Redesigning an antibody Fv against a bacterial nucleotidyltransferase domain

The target is a bacterial polymerase beta nucleotidyltransferase domain-containing protein: MQIRERDLKILQAIFSRFASVRRVLLFGSRATGTARRASDIDLAVVAPEMSPSEWTELAEQVEESSIIYRIDLVRLDTLPEGTLKEYILREGIPIYQAGES

The starting Fv follows, with each chain numbered sequentially (H: marks heavy, L: marks light, and target residues have no prefix): VH: DVQLQESGPSLVKPSQTLSLTCSVTGDTTSFFFWSWIRKFPGNRLEYMGYVQLTGNSNYNPSLKSRISITRDTSKNQYYLDLNSVTTEDTATYYCANSNGEYWGQGTLVTVSA VL: DIVLTQSPATLSVTPGNSVSLSCRASQSIDLELHWYQQKSHESPRLLIKYADILVSGIPSRFRGRGRGTRFRLSINSVETEDFGMYFCQQIFKFPPTFGGGTKLEIK

Computed backbone of the complex, before any changes:
Amino acid sequence: MQIRERDLKILQAIFSRFASVRRVLLFGSRATGTARRASDIDLAVVAPEMSPSEWTELAEQVEESSIIYRIDLVRLDTLPEGTLKEYILREGIPIYQAGES
Amino acid sequence: DVQLQESGPSLVKPSQTLSLTCSVTGDTTSFFFWSWIRKFPGNRLEYMGYVQLTGNSNYNPSLKSRISITRDTSKNQYYLDLNSVTTEDTATYYCANSNGEYWGQGTLVTVSA
Amino acid sequence: DIVLTQSPATLSVTPGNSVSLSCRASQSIDLELHWYQQKSHESPRLLIKYADILVSGIPSRFRGRGRGTRFRLSINSVETEDFGMYFCQQIFKFPPTFGGGTKLEIK
Repeated sequence: MQIRERDLKILQAIFSRFASVRRVLLFGSRATGTARRASDIDLAVVAPEMSPSEWTELAEQVEESSIIYRIDLVRLDTLPEGTLKEYILREGIPIYQAGES
Repeated sequence: DVQLQESGPSLVKPSQTLSLTCSVTGDTTSFFFWSWIRKFPGNRLEYMGYVQLTGNSNYNPSLKSRISITRDTSKNQYYLDLNSVTTEDTATYYCANSNGEYWGQGTLVTVSA
Repeated sequence: DIVLTQSPATLSVTPGNSVSLSCRASQSIDLELHWYQQKSHESPRLLIKYADILVSGIPSRFRGRGRGTRFRLSINSVETEDFGMYFCQQIFKFPPTFGGGTKLEIK
């Protein structure tokens, strides 16, 4: 498992509190299977309707969680076109998707 | 390196429950969702729903309370239960991973009296 | 649900010629559209993700483009192995939905 199931449950619980979060992609070394011990968890959040204050609150909840690894959050829907966005879309693996409602 | 295979009955009577299993082999450490999709006669595809590795599921509202998608991670198996079937549920059923890169071979299920 | 309309329903082509398949969404889905190929008696095969990102192992003669509500799949110099059904899928809003498909057949 590139992410511990415990950490995945914590992250999904946090994301589910924000109706504006549509999807979250895992990217970076943990998505490609090249992660080393203590590698960062790189997450790209798709939330086109999220306000700046909601984004700040989401980031705070992730930072204050019990997850021991550093978590880097990127907001995918506001990234400019370019190599980073293309990389995330090419290599990213969905770890959370909002359901109907 | 990753293989998905559907198994279950090919014939189900109306009003019964259709139960299918998706068996997954190979390296799934980067896979977090397993989906069920069906293809009706006439080439119409319908996304039915998914189960996450954590056990949470989400379903197409068109199937409402008739559908259950569950998992057994110790067996690398994922299950579809579709209740109260009618002839309109006749379709080829596929399981797939979250990004659609891996699909099972599909299994045709006919619902007939 | 977001409706995807594919056109034409059937496209007849001589191998070696190039084609373009259309997918139109009932509302903006940004770039969140995938393209699949399905040959007779086979499972769907993912070709393009996120409108224009070619999946590893898919021939470079396949190209996707578009954003918003209008998307195209191009096949440069069609080969005999390319004949079959092509479906677009939106992943913008749950549940994901598929277009009705375009059948690519030999002329």

Every structure and outcome here is a model's prediction, and none comes from an experiment.

What is the binding consequence of combining H:T54D, L:L31G, L:K49Y and L:Y50F? In the starting parent, H:Thr54 rests on Leu8 and Lys9 and hydrogen-bonds to Gln12. L:Lys49 bonds to the Arg90 backbone, while L:Tyr50 lies against Leu89 and L:Leu31 grazes it. Predicted binding is sharply reduced, so the parent stays. The mutant has no reliable pose, and no single substitution can be blamed.

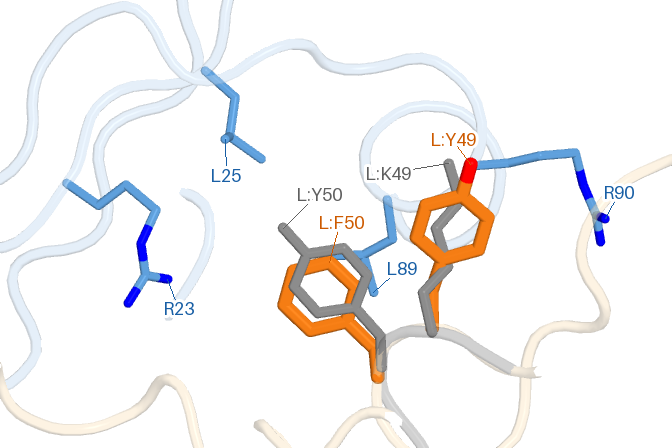
L:Y50F and L:K49Y overlaid on the parent's pose near Leu89 and Arg90, with old side chains gray, new ones orange and target residues blue. The close-ups each come from a single predicted structure, whose polar contacts are dashed; the description keeps to bonds found in a majority of the models.

How do H:T54S, L:Y50E and L:F94E change binding? They alter the same threonine and tyrosine, plus L:Phe94, which touches Gly99. They erode predicted binding severely, and the mutant is dropped. No dependable pose emerges, though trading aromatic rings for charges beside uncharged target residues is a plausible cost.

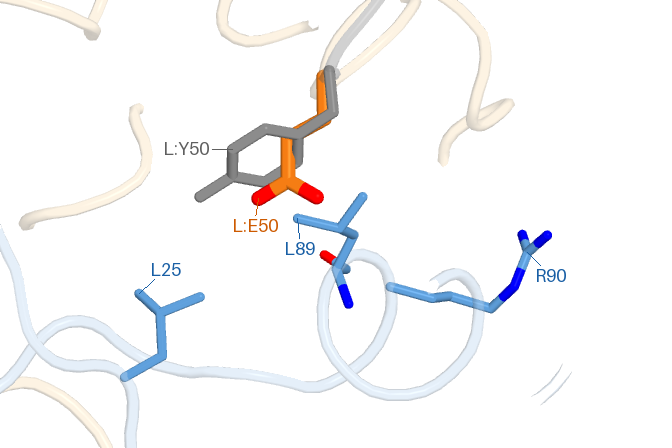
L:Y50E overlaid on the parent's pose near Leu25, Leu89 and Arg90.

How does a mutant with H:T29S, H:S30R, L:F92Y and L:P96Y stack up against the parent? H:Thr29 touches Met1 and shares a backbone hydrogen bond with Gln2, H:Ser30 only skims the target, L:Phe92 leans on Arg22, and L:Pro96 has no lasting contact. The mutant is predicted to be ahead and becomes the parent. H:Ser29 keeps the backbone bond, H:Arg30 settles against Gln2 and Ile93, L:Tyr92 adds a hydrogen bond to Arg22, and L:Tyr96 reaches Gln97. The larger side chains probably extend the interface, but their contributions cannot be separated.

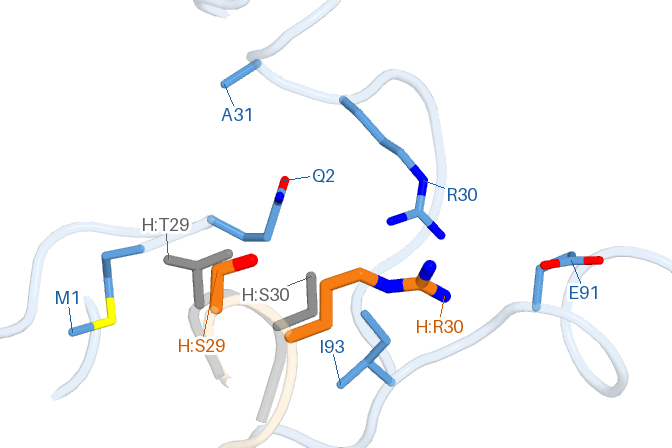
H:S30R and H:T29S with the target's Met1, Gln2 and Ile93.

What follows from H:F32Y, H:Y50A and H:N99K together? H:Phe32 sits among hydrophobic Ile3, Leu8, Leu26, Ile93 and Ile95, H:Tyr50 brushes Gln97 and Ala98, and H:Asn99 meets Pro94. Computed binding is greatly reduced, and the parent is kept. H:Tyr32 bonds to the Gln2 backbone but leaves Ile3 and Leu26, H:Ala50 is out of steady contact, and H:Lys99 stays on Pro94. A hydroxyl may suit that greasy patch poorly, although the other substitutions could matter as much.

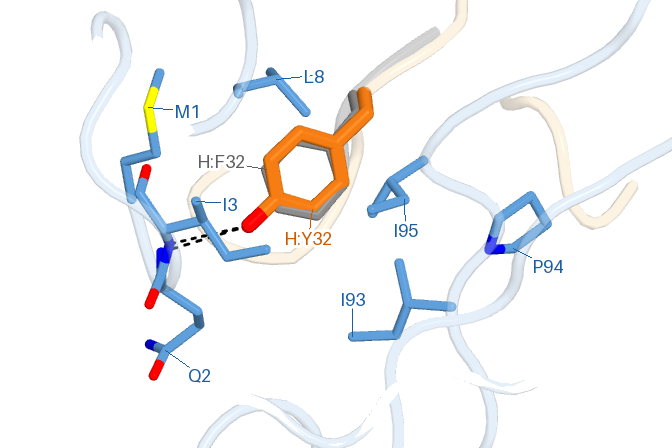
H:F32Y among Met1, Gln2, Leu8, Ile93 and Ile95.

What do H:R30S, H:F32V, H:T54S and L:E32D do to binding? They shorten the arginine on Gln2 and Ile93, the phenylalanine in the hydrophobic patch, the threonine by Gln12 and a glutamate salt-bridged to Arg23. They weaken modelled binding and are discarded. L:Asp32 keeps the salt bridge, but H:Val32 reaches only Met1 and Ile95, and neither serine packs as its predecessor does. The combined loss of packing is a likely cause.

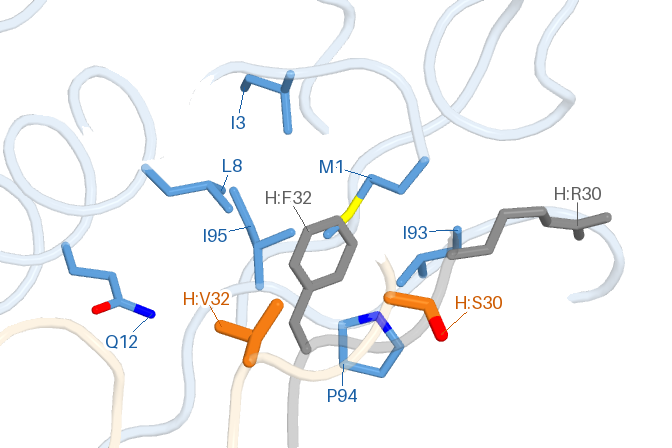
H:F32V and H:R30S near Met1, Leu8, Ile93 and Ile95.

Where does H:T54W alone stand against the parent? This CDR-H2 threonine lies on the helix bearing Leu8, Lys9 and Gln12. The prediction is roughly level, and the parent stays. Tryptophan still covers Leu8 and Lys9 but hydrogen-bonds to Glu5 instead of Gln12, while H:Arg71 loses its salt bridge to Glu5. Gains and losses seem to cancel.

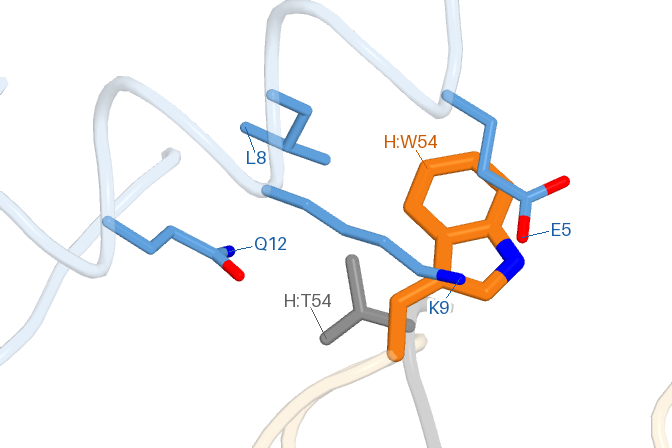
H:T54W beside Glu5, Leu8, Lys9 and Gln12.

What is the effect of H:Q52H, which replaces a CDR-H2 glutamine hydrogen-bonded to Gln12? Predicted binding is enhanced, and the mutant becomes the parent. Histidine keeps that bond, adds another to the Ile95 backbone and presses against Leu8. Its neighbours gain contacts with Gln12, Glu100 and Ser101, though H:Arg71 loses Glu5. A compact polar ring probably fits because it can pack and hydrogen-bond at once.

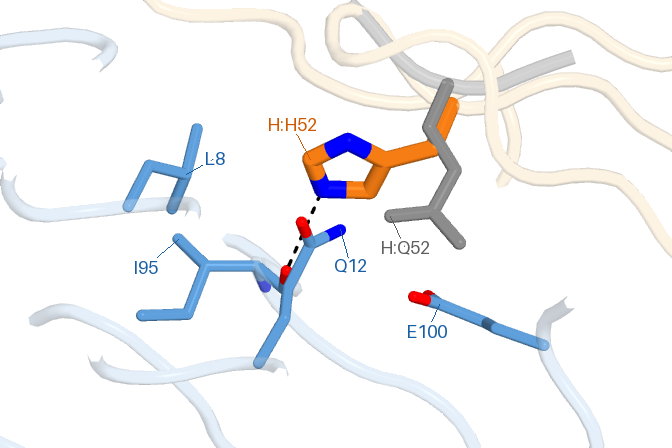
H:Q52H with Leu8, Gln12, Ile95 and Glu100.

How do H:Y50G, H:S57N and L:Y96R alter binding? Both tyrosines lie against Gln97, H:Tyr50 also meets Glu100, and H:Ser57 makes backbone hydrogen bonds with Ser101. The substitutions badly erode computed binding and are left behind. Both heavy-chain positions let go of the target's C-terminal stretch, and L:Arg96 ends up near Arg23. Lost packing and repulsion between positive charges may both contribute.

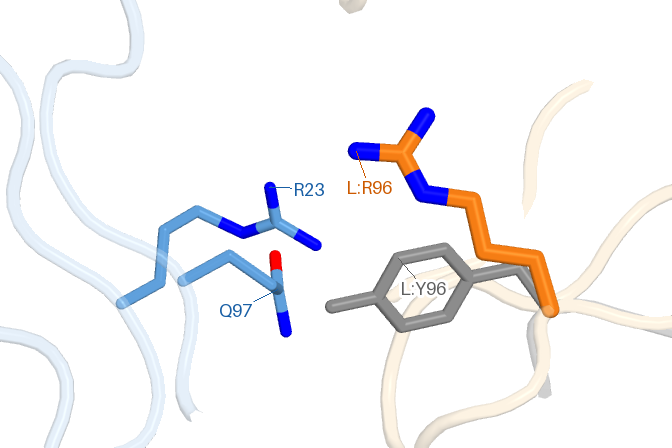
L:Y96R with Arg23 and Gln97.

How does H:S98M compare with the parent, whose CDR-H3 serine just grazes Pro94? It is predicted to be about even and is not adopted. Methionine lies against Pro94, and CDR-H1 gains contacts with Met1 and Gln2. Meanwhile L:Tyr92 loses its hydrogen bond to Arg22 and L:Tyr96 its packing on Gln97, which may offset the gain.

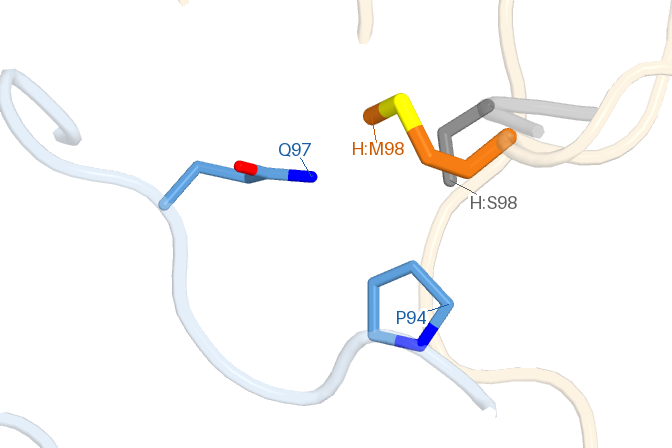
H:S98M beside Pro94 and Gln97.

What does L:Y92D mean for binding? This CDR-L3 tyrosine both rests on Arg22 and hydrogen-bonds to it. Predicted binding is heavily reduced, so the tyrosine stays. The model cannot place the mutant with confidence. An acid near arginine looks attractive, but aspartate presumably lacks the reach and broad face that tyrosine and phenylalanine share.

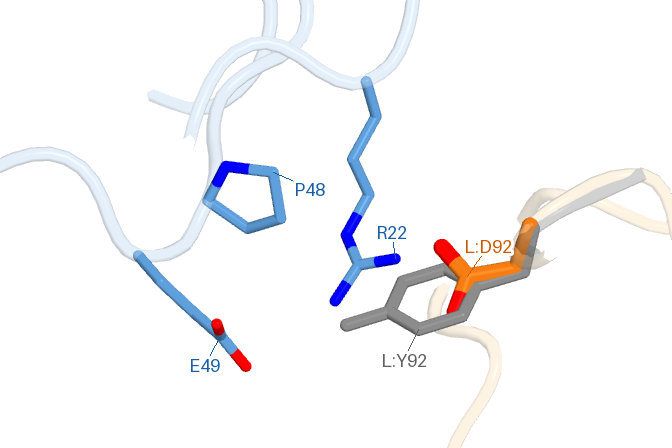
L:Y92D overlaid on the parent's pose near Arg22, Pro48 and Glu49.

How does H:F32W change binding? In the current parent, this phenylalanine contacts Leu8, Ile93 and Ile95. The substitution lowers expected binding and is rejected. Tryptophan spreads toward Met1, Gln2 and Ile3 but gives up Ile93. The contacts do not clearly explain the decline, though the larger ring may fit less well.

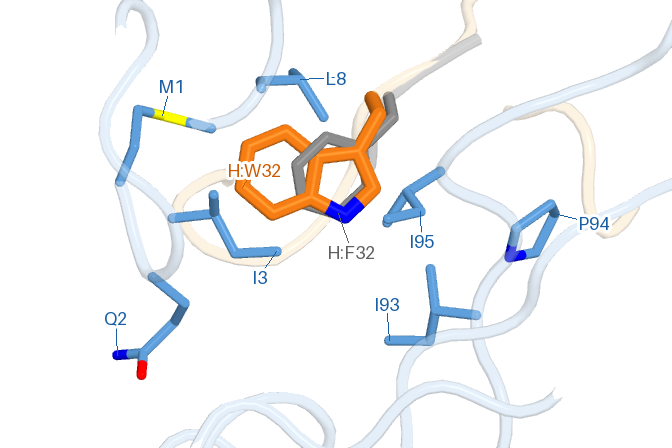
H:F32W among Met1, Gln2, Ile3, Leu8, Ile93 and Ile95.

How does a mutant with H:L53I, H:S98M and L:K93R measure up? H:Leu53 touches Met1, while H:Ser98 and L:Lys93 only brush Pro94 and Arg22, respectively. It comes out ahead in the prediction and becomes the parent. H:Ile53 spans Met1 and Leu8, H:Met98 covers Pro94, and L:Arg93 has no stable partner. Since H:S98M alone is about neutral, the isoleucine's extra packing is a plausible contributor, but no mutant isolates it.

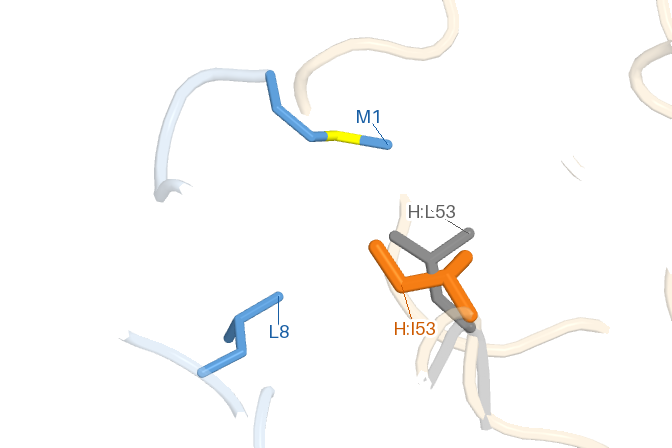
H:L53I with Met1 and Leu8.

What results from H:Y50K, H:S57L and L:E32I? H:Tyr50 sits against Gln97, H:Ser57 skims Glu100, and L:Glu32 now forms salt bridges with Arg22 and Arg23. Modelled binding is much reduced, and the parent is retained. There is no trustworthy pose to inspect. Removing the arginines' acidic partner is one suspect, alongside the lost tyrosine ring.

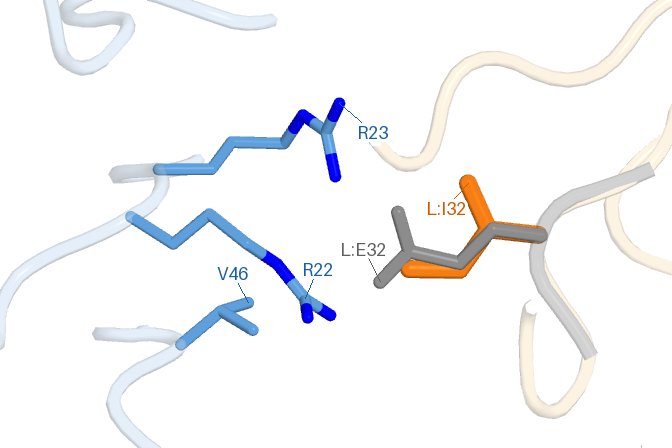
L:E32I overlaid on the parent's pose near Arg22, Arg23 and Val46.

What does H:F33Y do to binding? This CDR-H1 phenylalanine lies along the strand from Pro94 to Gln97. The substitution boosts predicted binding and is carried forward. Tyrosine preserves the packing and adds hydrogen bonds to Glu100 and the backbones of Tyr96 and Gln97. Its hydroxyl apparently finds polar partners without costing the ring its seat.

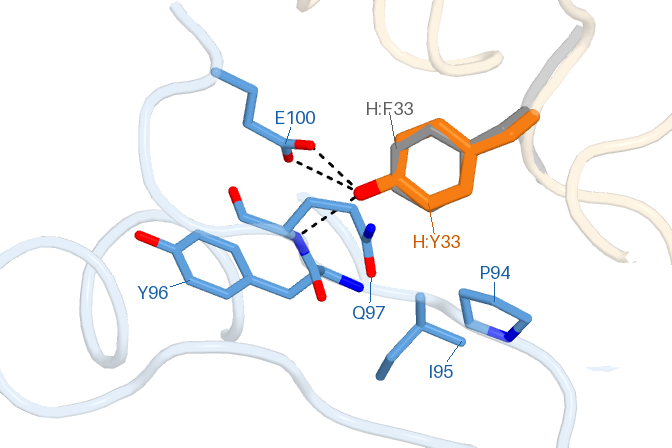
H:F33Y with Pro94, Ile95, Tyr96, Gln97 and Glu100.

How does L:E32Q fare against the parent? It removes the charge from the CDR-L1 glutamate paired with Arg22 and Arg23 while keeping nearly the same shape. It is predicted to fall far behind and is dropped. The Fv adopts a different pose, with the glutamine bonding to Ser16, Arg17 and the Ala13 backbone. This suggests that the negative charge helps anchor the parent's orientation.

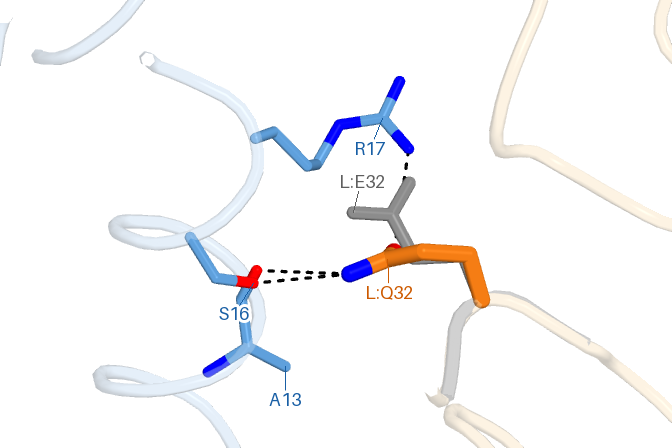
L:E32Q near Ala13, Ser16 and Arg17, with the parent overlaid on the mutant's pose.

What is the consequence of H:R30E, H:S57T and L:I53L? H:Arg30 lies along Ala31, Thr32 and Gly33 and bonds to the Ala31 backbone. H:Ser57 pairs backbones with Ser101, and L:Ile53 rests on Leu89 and Arg90. Computed binding is steeply reduced, and the parent stays. With no convincing pose, the charge reversal cannot be separated from the subtler changes in shape.

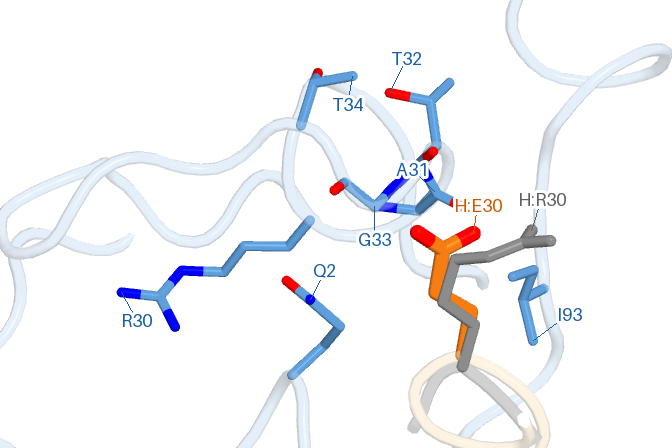
H:R30E overlaid on the parent's pose near the target's Ala31, Thr32 and Gly33.

The best design overall carries H:T29S, H:S30R, H:F33Y, H:Q52H, H:L53I, H:S98M, L:F92Y, L:K93R and L:P96Y. It has a confidently modelled interface and is predicted to bind far better than the start: VH: DVQLQESGPSLVKPSQTLSLTCSVTGDTSRFFYWSWIRKFPGNRLEYMGYVHITGNSNYNPSLKSRISITRDTSKNQYYLDLNSVTTEDTATYYCANMNGEYWGQGTLVTVSA VL: DIVLTQSPATLSVTPGNSVSLSCRASQSIDLELHWYQQKSHESPRLLIKYADILVSGIPSRFRGRGRGTRFRLSINSVETEDFGMYFCQQIYRFPYTFGGGTKLEIK

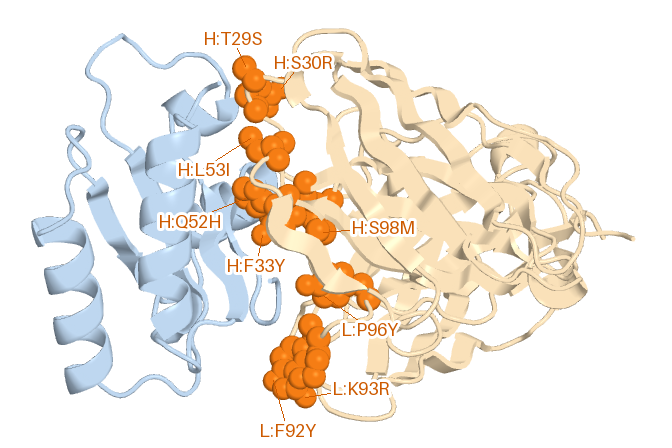
The final complex, with the target pale blue, the binder pale orange and side chains that differ from the start as orange spheres.

For this target, the predictions favor a heavy chain that covers the hydrophobic patch around Leu8, Ile93 and Ile95 and hydrogen-bonds along its edge. H:Phe32 suits the patch itself, H:Tyr33 lays a ring and hydroxyl on the adjoining strand, and H:His52 links that strand to Gln12. On the light chain, they favor a negative charge at L:32 facing Arg22 and Arg23, and an aromatic ring at L:92 against Arg22. H:Arg30, H:Ile53, L:Tyr96 and the tyrosines at H:50 and L:50 also look useful, though the evidence comes only from combined substitutions. There is more freedom at H:54 and H:98, which both tolerate a larger side chain.

The predictions argue most directly against neutralising L:Glu32, putting a short acid at L:92 or enlarging H:Phe32 to tryptophan. More tentatively, they discourage valine or tyrosine at H:32, swapping interface rings for tiny or charged residues, and placing a positive charge beside Arg23.